Fitting a nanobody to a cold-shock protein

A surface that mixes charged, polar and oily groups poses a chemical problem: a binder must cover the oily parts while compensating the others for the water they lose. Here the surface belongs to a cold-shock protein from Alphaproteobacteria, and the binder is a nanobody. All structures and shifts in binding are computed from modelled interfaces, not measured.

Target sequence: MAEVIHCIITSSLEGKGAFGVRKDTDENCYFPVSVAEALDIEAFEEVEAIVVRNDRADPAWRAIKARRVERT

Starting nanobody: EVQLVESGGGLVQAGGSLRLSCAASGFTFSDYAMGWYRQAPGKQRVVVASIRKNGITNYPDSVKGRFTISRDNAKNTVYLQMNSLKPEDTAVYYCAKAAKYSVPGRNHWGQGTQVTVSS

The two are predicted to dock like this:
């Protein structure tokens, strides 16, 4: 089941993906390269994401779509 | 060992200004994004400023136009200039370093510095 949630990014690497933490549950969330690359995001940045349960126990969540929360 | 030491907190009247500093050591400072969190009593810790390696900054609407983050890579120091302070800005402010790309990765942060804004 997909959920719309907010994450704070904890790490990213060009050409790879990103990881973040759900603000509501503190659970880890993986952002695959296909999602992360389009966002040009960095640690501490907030994203709104559509997430599903991952096929692994940790990170428990995987983003299928995301956008940066509008900032300065 | 990563160390982040915040300073510059204190008591200030509403409408006043304060400049926080964070001295960093134990890592290659210029390789990492840096940020400031704050946590008020009974509230969750929230990000109030971030600065990328390339100098791009981000702020939530609650502090935009009032707070300015900056970095000095030569001094391994990140700053937070806080202007037009309000009582609701009262919190412990934490300096933070981005995590390495990994799972489970978490940002590192210091012990914090208290900012108290009186009306």
């Amino acid at each position: 089941m997909a959920e719309v949630i907010h994450c704070i990014i904890t790490s990213s690497l060009e050409g790879k993906g990103a990881f973040g933490v759900r603000k509501d549950t503190d659970e880890n969330c993986y952002f695959p390269v296909s999602v992360a690359e389009a966002l040009d995001i960095e640690a501490f940045e907030e994203v709104e994401a559509i997430v599903v349960r991952n096929d692994r126990a940790d990170p428990a969540w995987r983003a299928i779509k995301a956008r940066r929360v509008e900032r300065t | 060992e990563v160390q982040l030491v915040e300073s510059g907190g204190g008591l200030v009247q509403a409408g006043g200004s304060l400049r926080l500093s964070c001295a960093a050591s134990g890592f290659t400072f210029s390789d990492y994004a840096m940020g400031w969190y704050r946590q008020a009593p009974g509230k969750q810790r929230v990000v109030v400023a971030s600065i990328r390696k390339n100098g791009i900054t981000n702020y939530p609407d609650s502090v935009k136009g009032r707070f300015t983050i900056s970095r000095d890579n030569a001094k391994n120091t990140v700053y937070l200039q806080m202007n037009s302070l309000k009582p609701e800005d009262t919190a412990v402010y934490y300096c933070a370093k981005a995590a390495k790309y990994s799972v489970p990765g978490r940002n590192h942060w210091g012990q914090g510095t208290q900012v108290t804004v009186s009306s």

Numbering is sequential along each chain and follows no antibody scheme. Each trial alters the reference, meaning the best design so far, and is compared with it.

Q: What does N to T at position 107, in the binder's CDR3 loop, do?

A: The starting design has no reliable placement on the target, so N107 has no known partners. The change is predicted to be neutral and is not kept. Threonine, also small and polar, leaves the placement unresolved.

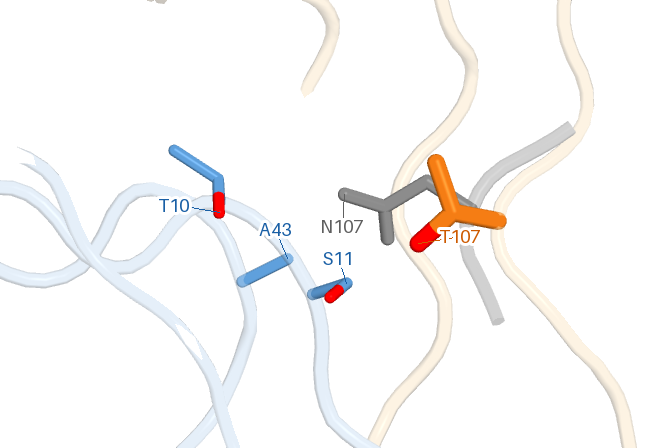
N to T at position 107, overlaid near target T10, S11 and A43, with the old side chain gray, the new one orange and target residues blue. The close-ups each come from a single predicted structure, whose polar contacts are dashed; only those that persist from model to model count as bonds in the text.

Q: What about T to Q at position 57, in CDR2?

A: The contacts of T57 are likewise unknown. Predicted binding stays about the same, and threonine remains. The longer polar side chain brings no clearer picture of the complex.

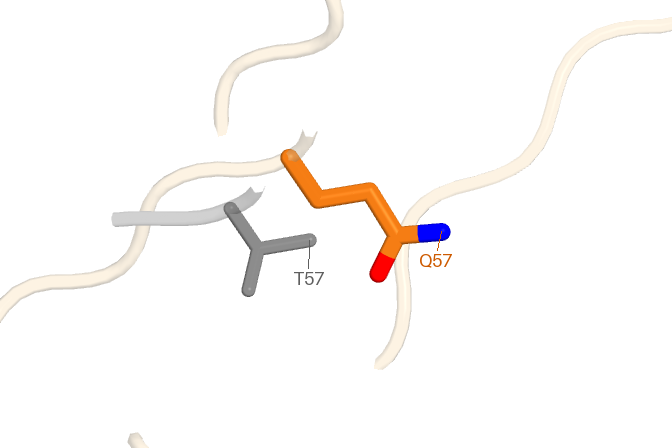
T to Q at position 57, with no target residue near enough to draw.

Q: How does R to K at position 52, in CDR2, fare?

A: R52 cannot yet be assigned a partner. The swap is predicted to be neutral, so arginine stays. Lysine preserves the positive charge, and the docking is still uncertain.

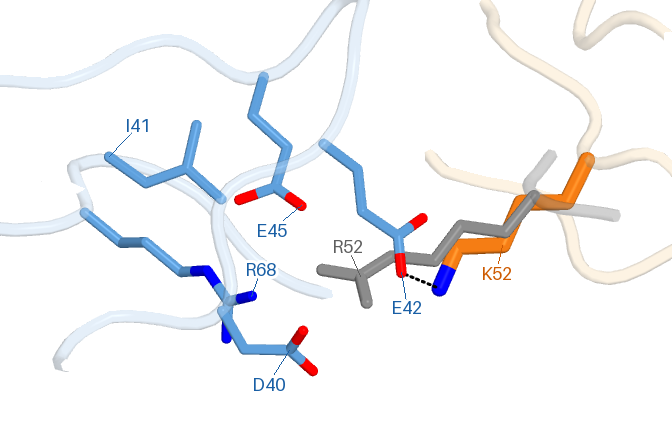
R to K at position 52, with target D40, E42, E45 and R68.

Q: What follows from K to L at position 100, in CDR3?

A: What K100 touches is unclear. The predicted effect is negligible, and the reference stands. Trading a charge for an oily side chain does not settle where the binder sits.

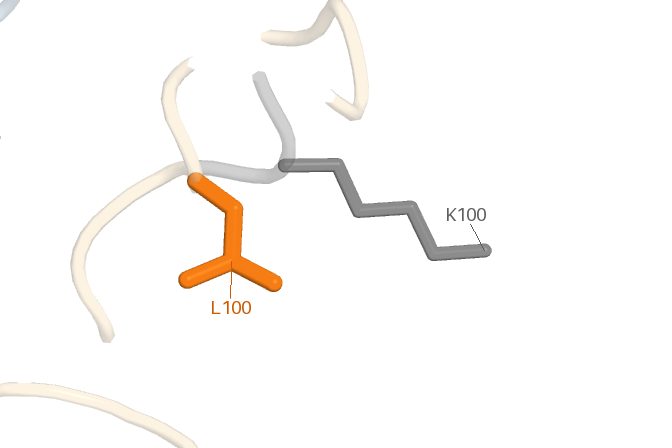
K to L at position 100 in overlay, with no target residue within drawing range.

Q: And Y to T at position 101, next along the loop?

A: Y101 has no dependable contacts to start from. Removing its ring is predicted to be neutral, and the change is dropped. The modelled complex remains too uncertain to interpret.

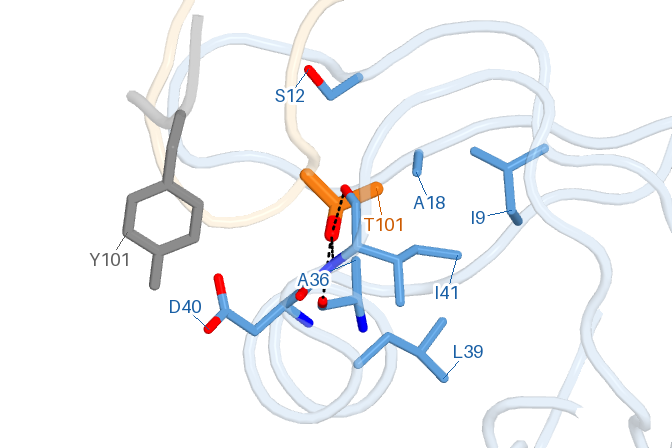
Y to T at position 101, overlaid near target I9, S12, A18 and L39.

Q: What happens with N to L at position 58, in CDR2?

A: The target neighbours of N58 are undefined. Predicted binding hardly moves, so asparagine stays. Leucine is similar in size but nonpolar, and no trustworthy interface emerges with it.

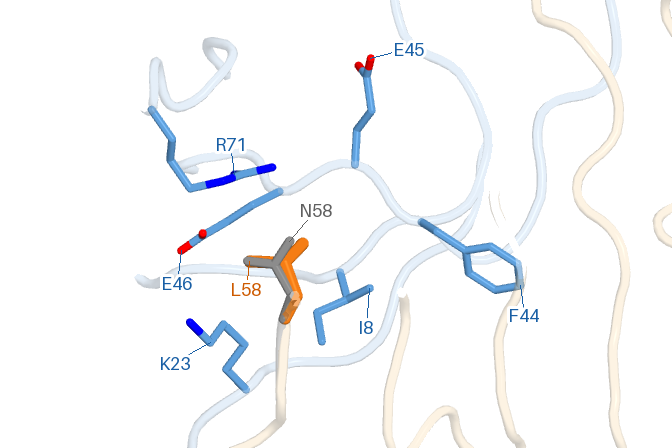
N to L at position 58, overlaid near target I8, F44, E45 and E46.

Q: What if CDR3 takes both K to S at position 100 and Y to S at position 101?

A: Neither original residue has established partners. The pair is predicted to be neutral and is set aside. With both side chains shortened, the binder's orientation is still in doubt.

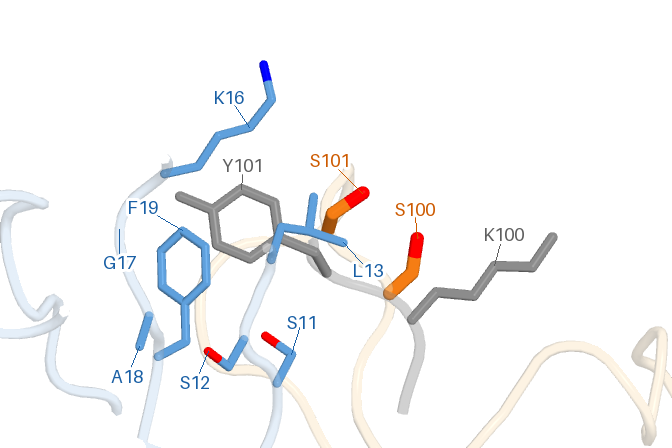
K to S at position 100 and Y to S at position 101, with target S11, L13, K16 and F19.

Q: How about V to Y at position 103, in CDR3?

A: V103 cannot be located against the target with confidence. The computed result is essentially unchanged, and valine remains. The added aromatic bulk yields no clear contacts.

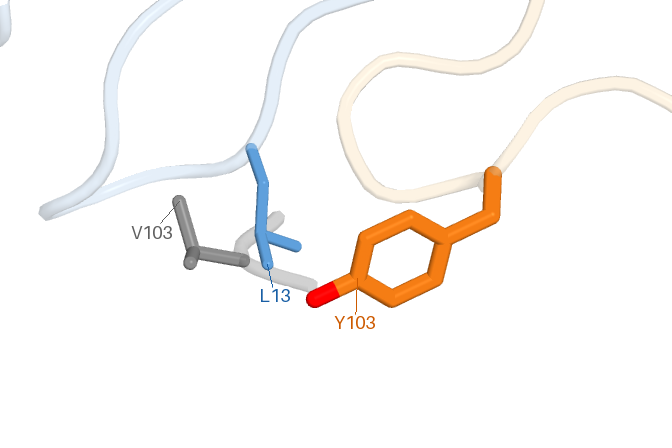
V to Y at position 103, overlaid near target L13.

Q: What does N to Y at position 58 do?

A: This CDR2 asparagine still has no defined partner. Tyrosine is predicted to diminish binding and is rejected. Neither design docks reliably, so contacts cannot explain the loss.

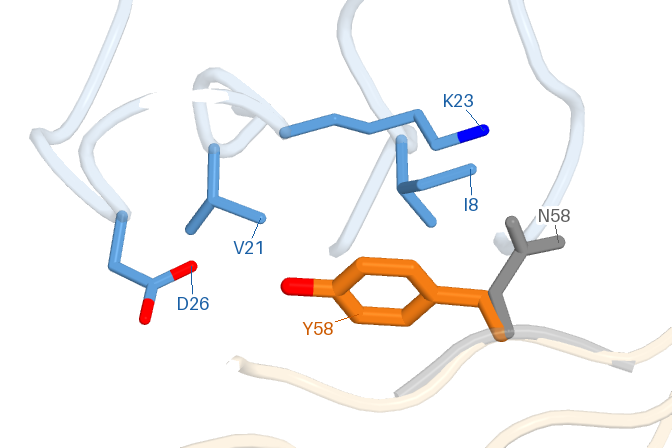
N to Y at position 58, overlaid near target I8, V21, K23 and D26.

Q: What comes of Y to F at position 101?

A: The contacts of this CDR3 tyrosine remain unresolved. Phenylalanine is predicted to boost binding, and the variant becomes the reference. A defined interface appears, with F101 nestled against target S11, S12, L13, K16, G17, A18 and F19. An aromatic ring plausibly suits the leucine and phenylalanine there, though these contacts do not show why removing the hydroxyl helps.

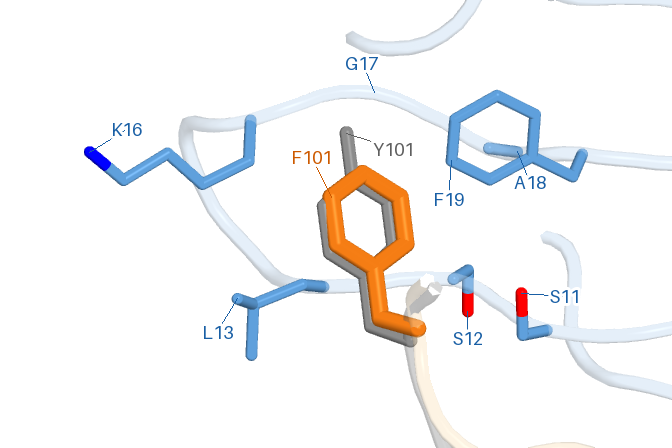
Y to F at position 101, with target S11 to L13 and K16 to F19.

Q: What about A to L at position 96 together with A to T at position 98?

A: Both CDR3 alanines rest against target F44. The predicted effect is strongly negative, and the alanines stay. The variant loses its defined placement, probably because there is little room for larger side chains beside that ring. Either change, or both, could be responsible.

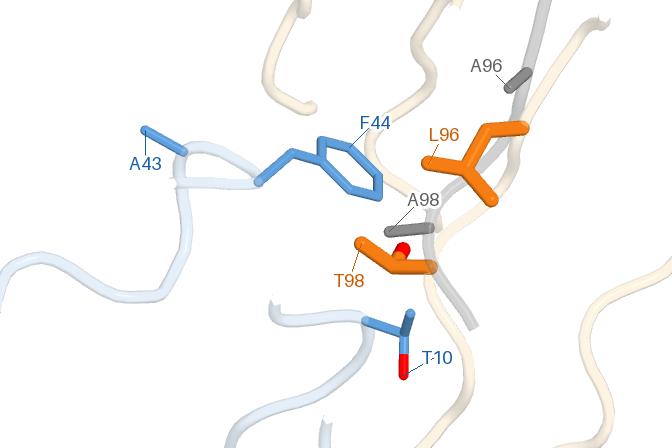
A to L at position 96 and A to T at position 98, with target T10, A43 and F44.

Q: How does R to K at position 106, in CDR3, fare?

A: R106 lies against target V21 and hydrogen bonds to the backbone of target D26. The lysine variant is predicted to bind more weakly and is discarded. Its docking is uncertain. Since the charge is preserved, arginine's reach or its flat, hydrogen-bonding tip may be what matters.

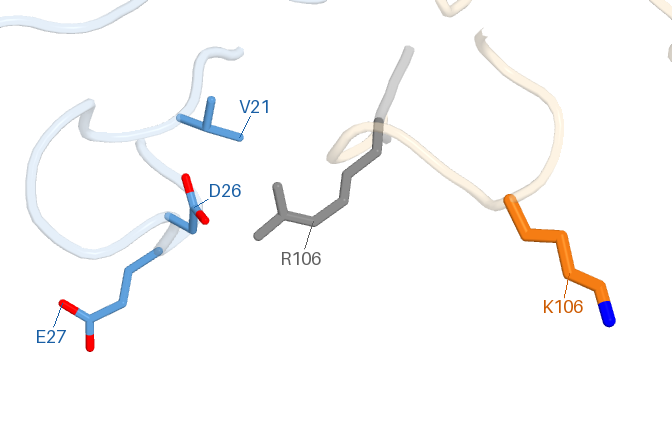
R to K at position 106, overlaid near target V21, D26 and E27.

Q: What happens with R to P at position 52 plus F to H at position 101?

A: In CDR2, R52 forms a salt bridge with target D40 and touches E42, while F101 occupies the patch around target L13 and F19. The pair is predicted to be deleterious, so the reference holds. No new contacts can be trusted. Proline removes a charge and constrains the backbone, and histidine makes the ring more polar, but their effects cannot be separated.

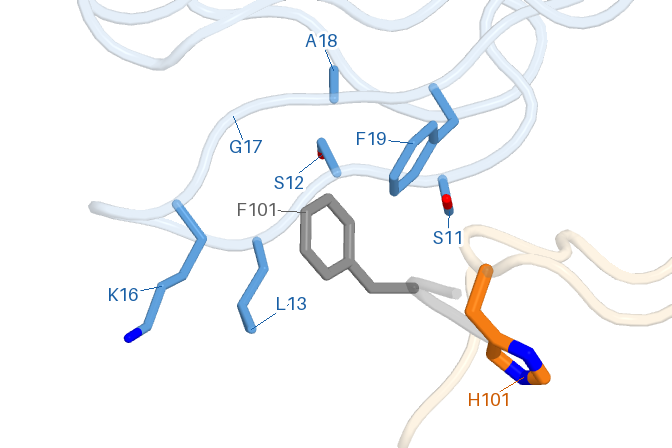
F to H at position 101, overlaid near target S11, L13, K16 and F19.

Q: And G to T at position 105, in CDR3?

A: G105 only grazes target T10. The predicted effect is negative, and glycine is retained. The complex becomes poorly defined, perhaps because the loop needs glycine's flexibility or lacks space for a branched side chain.

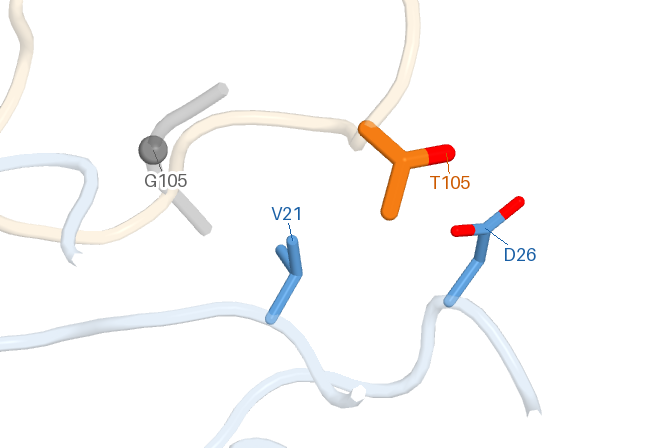
G to T at position 105, overlaid near target V21 and D26.

Q: What follows from N to R at position 58 with P to R at position 104?

A: N58 in CDR2 makes no consistent contact, and P104 in CDR3 leans on target N28. Together the changes are predicted to boost binding greatly, and both enter the reference.

R58 forms salt bridges with target D40, E42 and E45 and hydrogen bonds to the D40 backbone, although it also approaches the positive target R68. R104 pairs with target D58. Elsewhere, binder Q44 gains a hydrogen bond to target K23, binder V46 meets target R71, and binder D61 comes near the like-charged target E70. Matching arginines to acidic groups probably outweighs the repulsions, but neither change can take the credit alone.

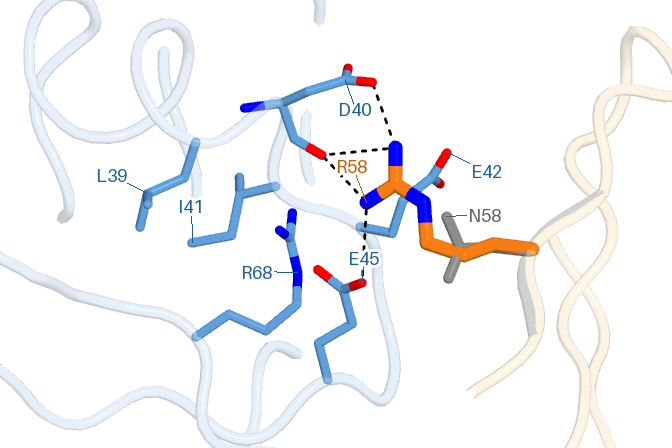
N to R at position 58, overlaid near target D40, E42, E45 and R68.

Q: What does F to Y at position 101 do in this setting?

A: F101 still sits against target S11 to L13 and K16 to F19. Restoring tyrosine is predicted to be neutral, so phenylalanine stays. Y101 keeps those contacts except A18 and hydrogen bonds to the backbone of target K16, while the backbone of binder S102 bonds to target S11. The new bonds may only repay the cost of shedding water. The earlier preference for phenylalanine thus appears to depend on the rest of the interface.

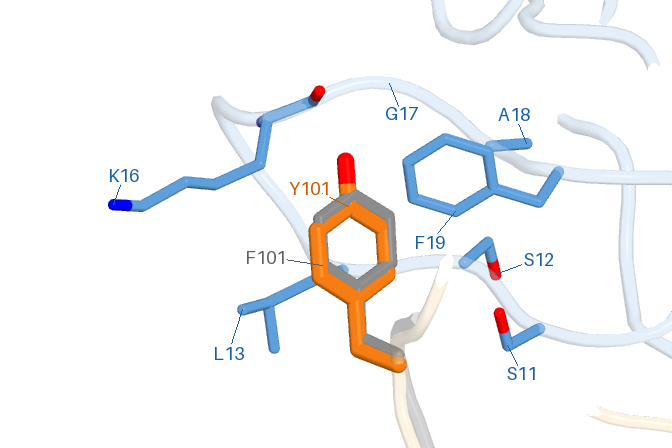
F to Y at position 101, with target S11, L13, K16 and F19.

Q: How about V to P at position 103?

A: In CDR3, V103 touches target F19, D58 and P59. The proline variant is predicted to bind more tightly and becomes the reference. P103 keeps the same neighbours, and its backbone and that of binder G105 now hydrogen bond to target N28. Proline likely holds the loop in a shape that presents those backbone groups.

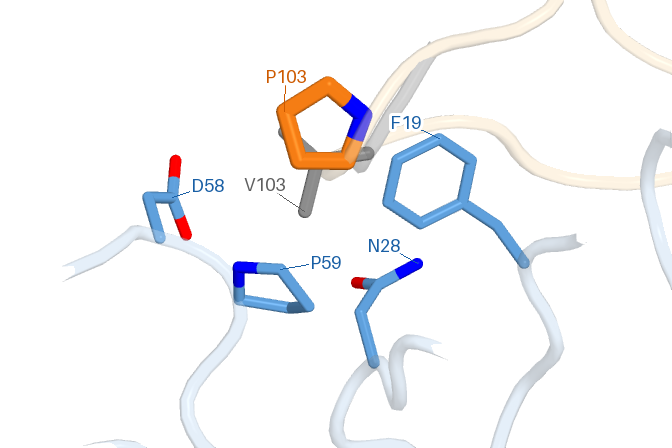
V to P at position 103, with target F19, N28, D58 and P59.

The best design overall carries R58, F101, P103 and R104. It is predicted to bind far more tightly than the start, with moderate confidence in the modelled interface.

Final nanobody: EVQLVESGGGLVQAGGSLRLSCAASGFTFSDYAMGWYRQAPGKQRVVVASIRKNGITRYPDSVKGRFTISRDNAKNTVYLQMNSLKPEDTAVYYCAKAAKFSPRGRNHWGQGTQVTVSS

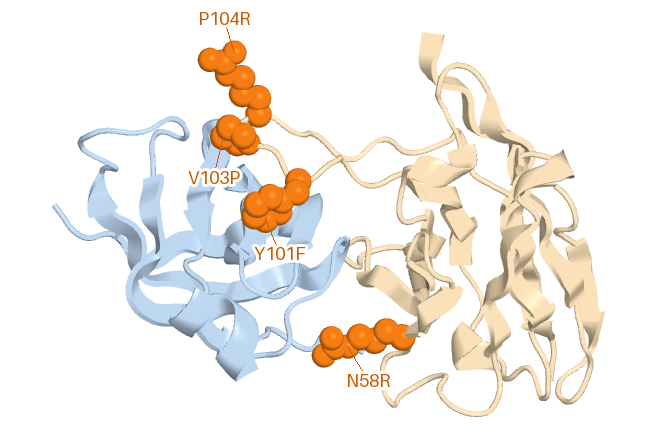
The whole final complex, with the target pale blue, the binder pale orange and side chains that differ from the start as orange spheres.

For this target, the predictions favor an aromatic ring at binder position 101 against the patch around target L13 and F19, with phenylalanine or, once R58 and R104 are present, tyrosine. They also favor positive side chains facing the target's acids: R52 by E42, R58 by D40, E42 and E45, and R104 by D58. The support for R58 and R104 comes only as a pair. Target F44 is enclosed by binder Y37, V47, S50, A96, A98 and N107, where the alanines appear best left small.

In CDR3, the predictions favor proline at 103 and glycine at 105, whose backbones engage target N28, and arginine at 106, which reaches target V21, D26 and N28. They argue against enlarging positions 96 and 98 together, threonine at 105, lysine at 106, proline at 52 combined with histidine at 101, and, at least in the starting design, tyrosine at 58.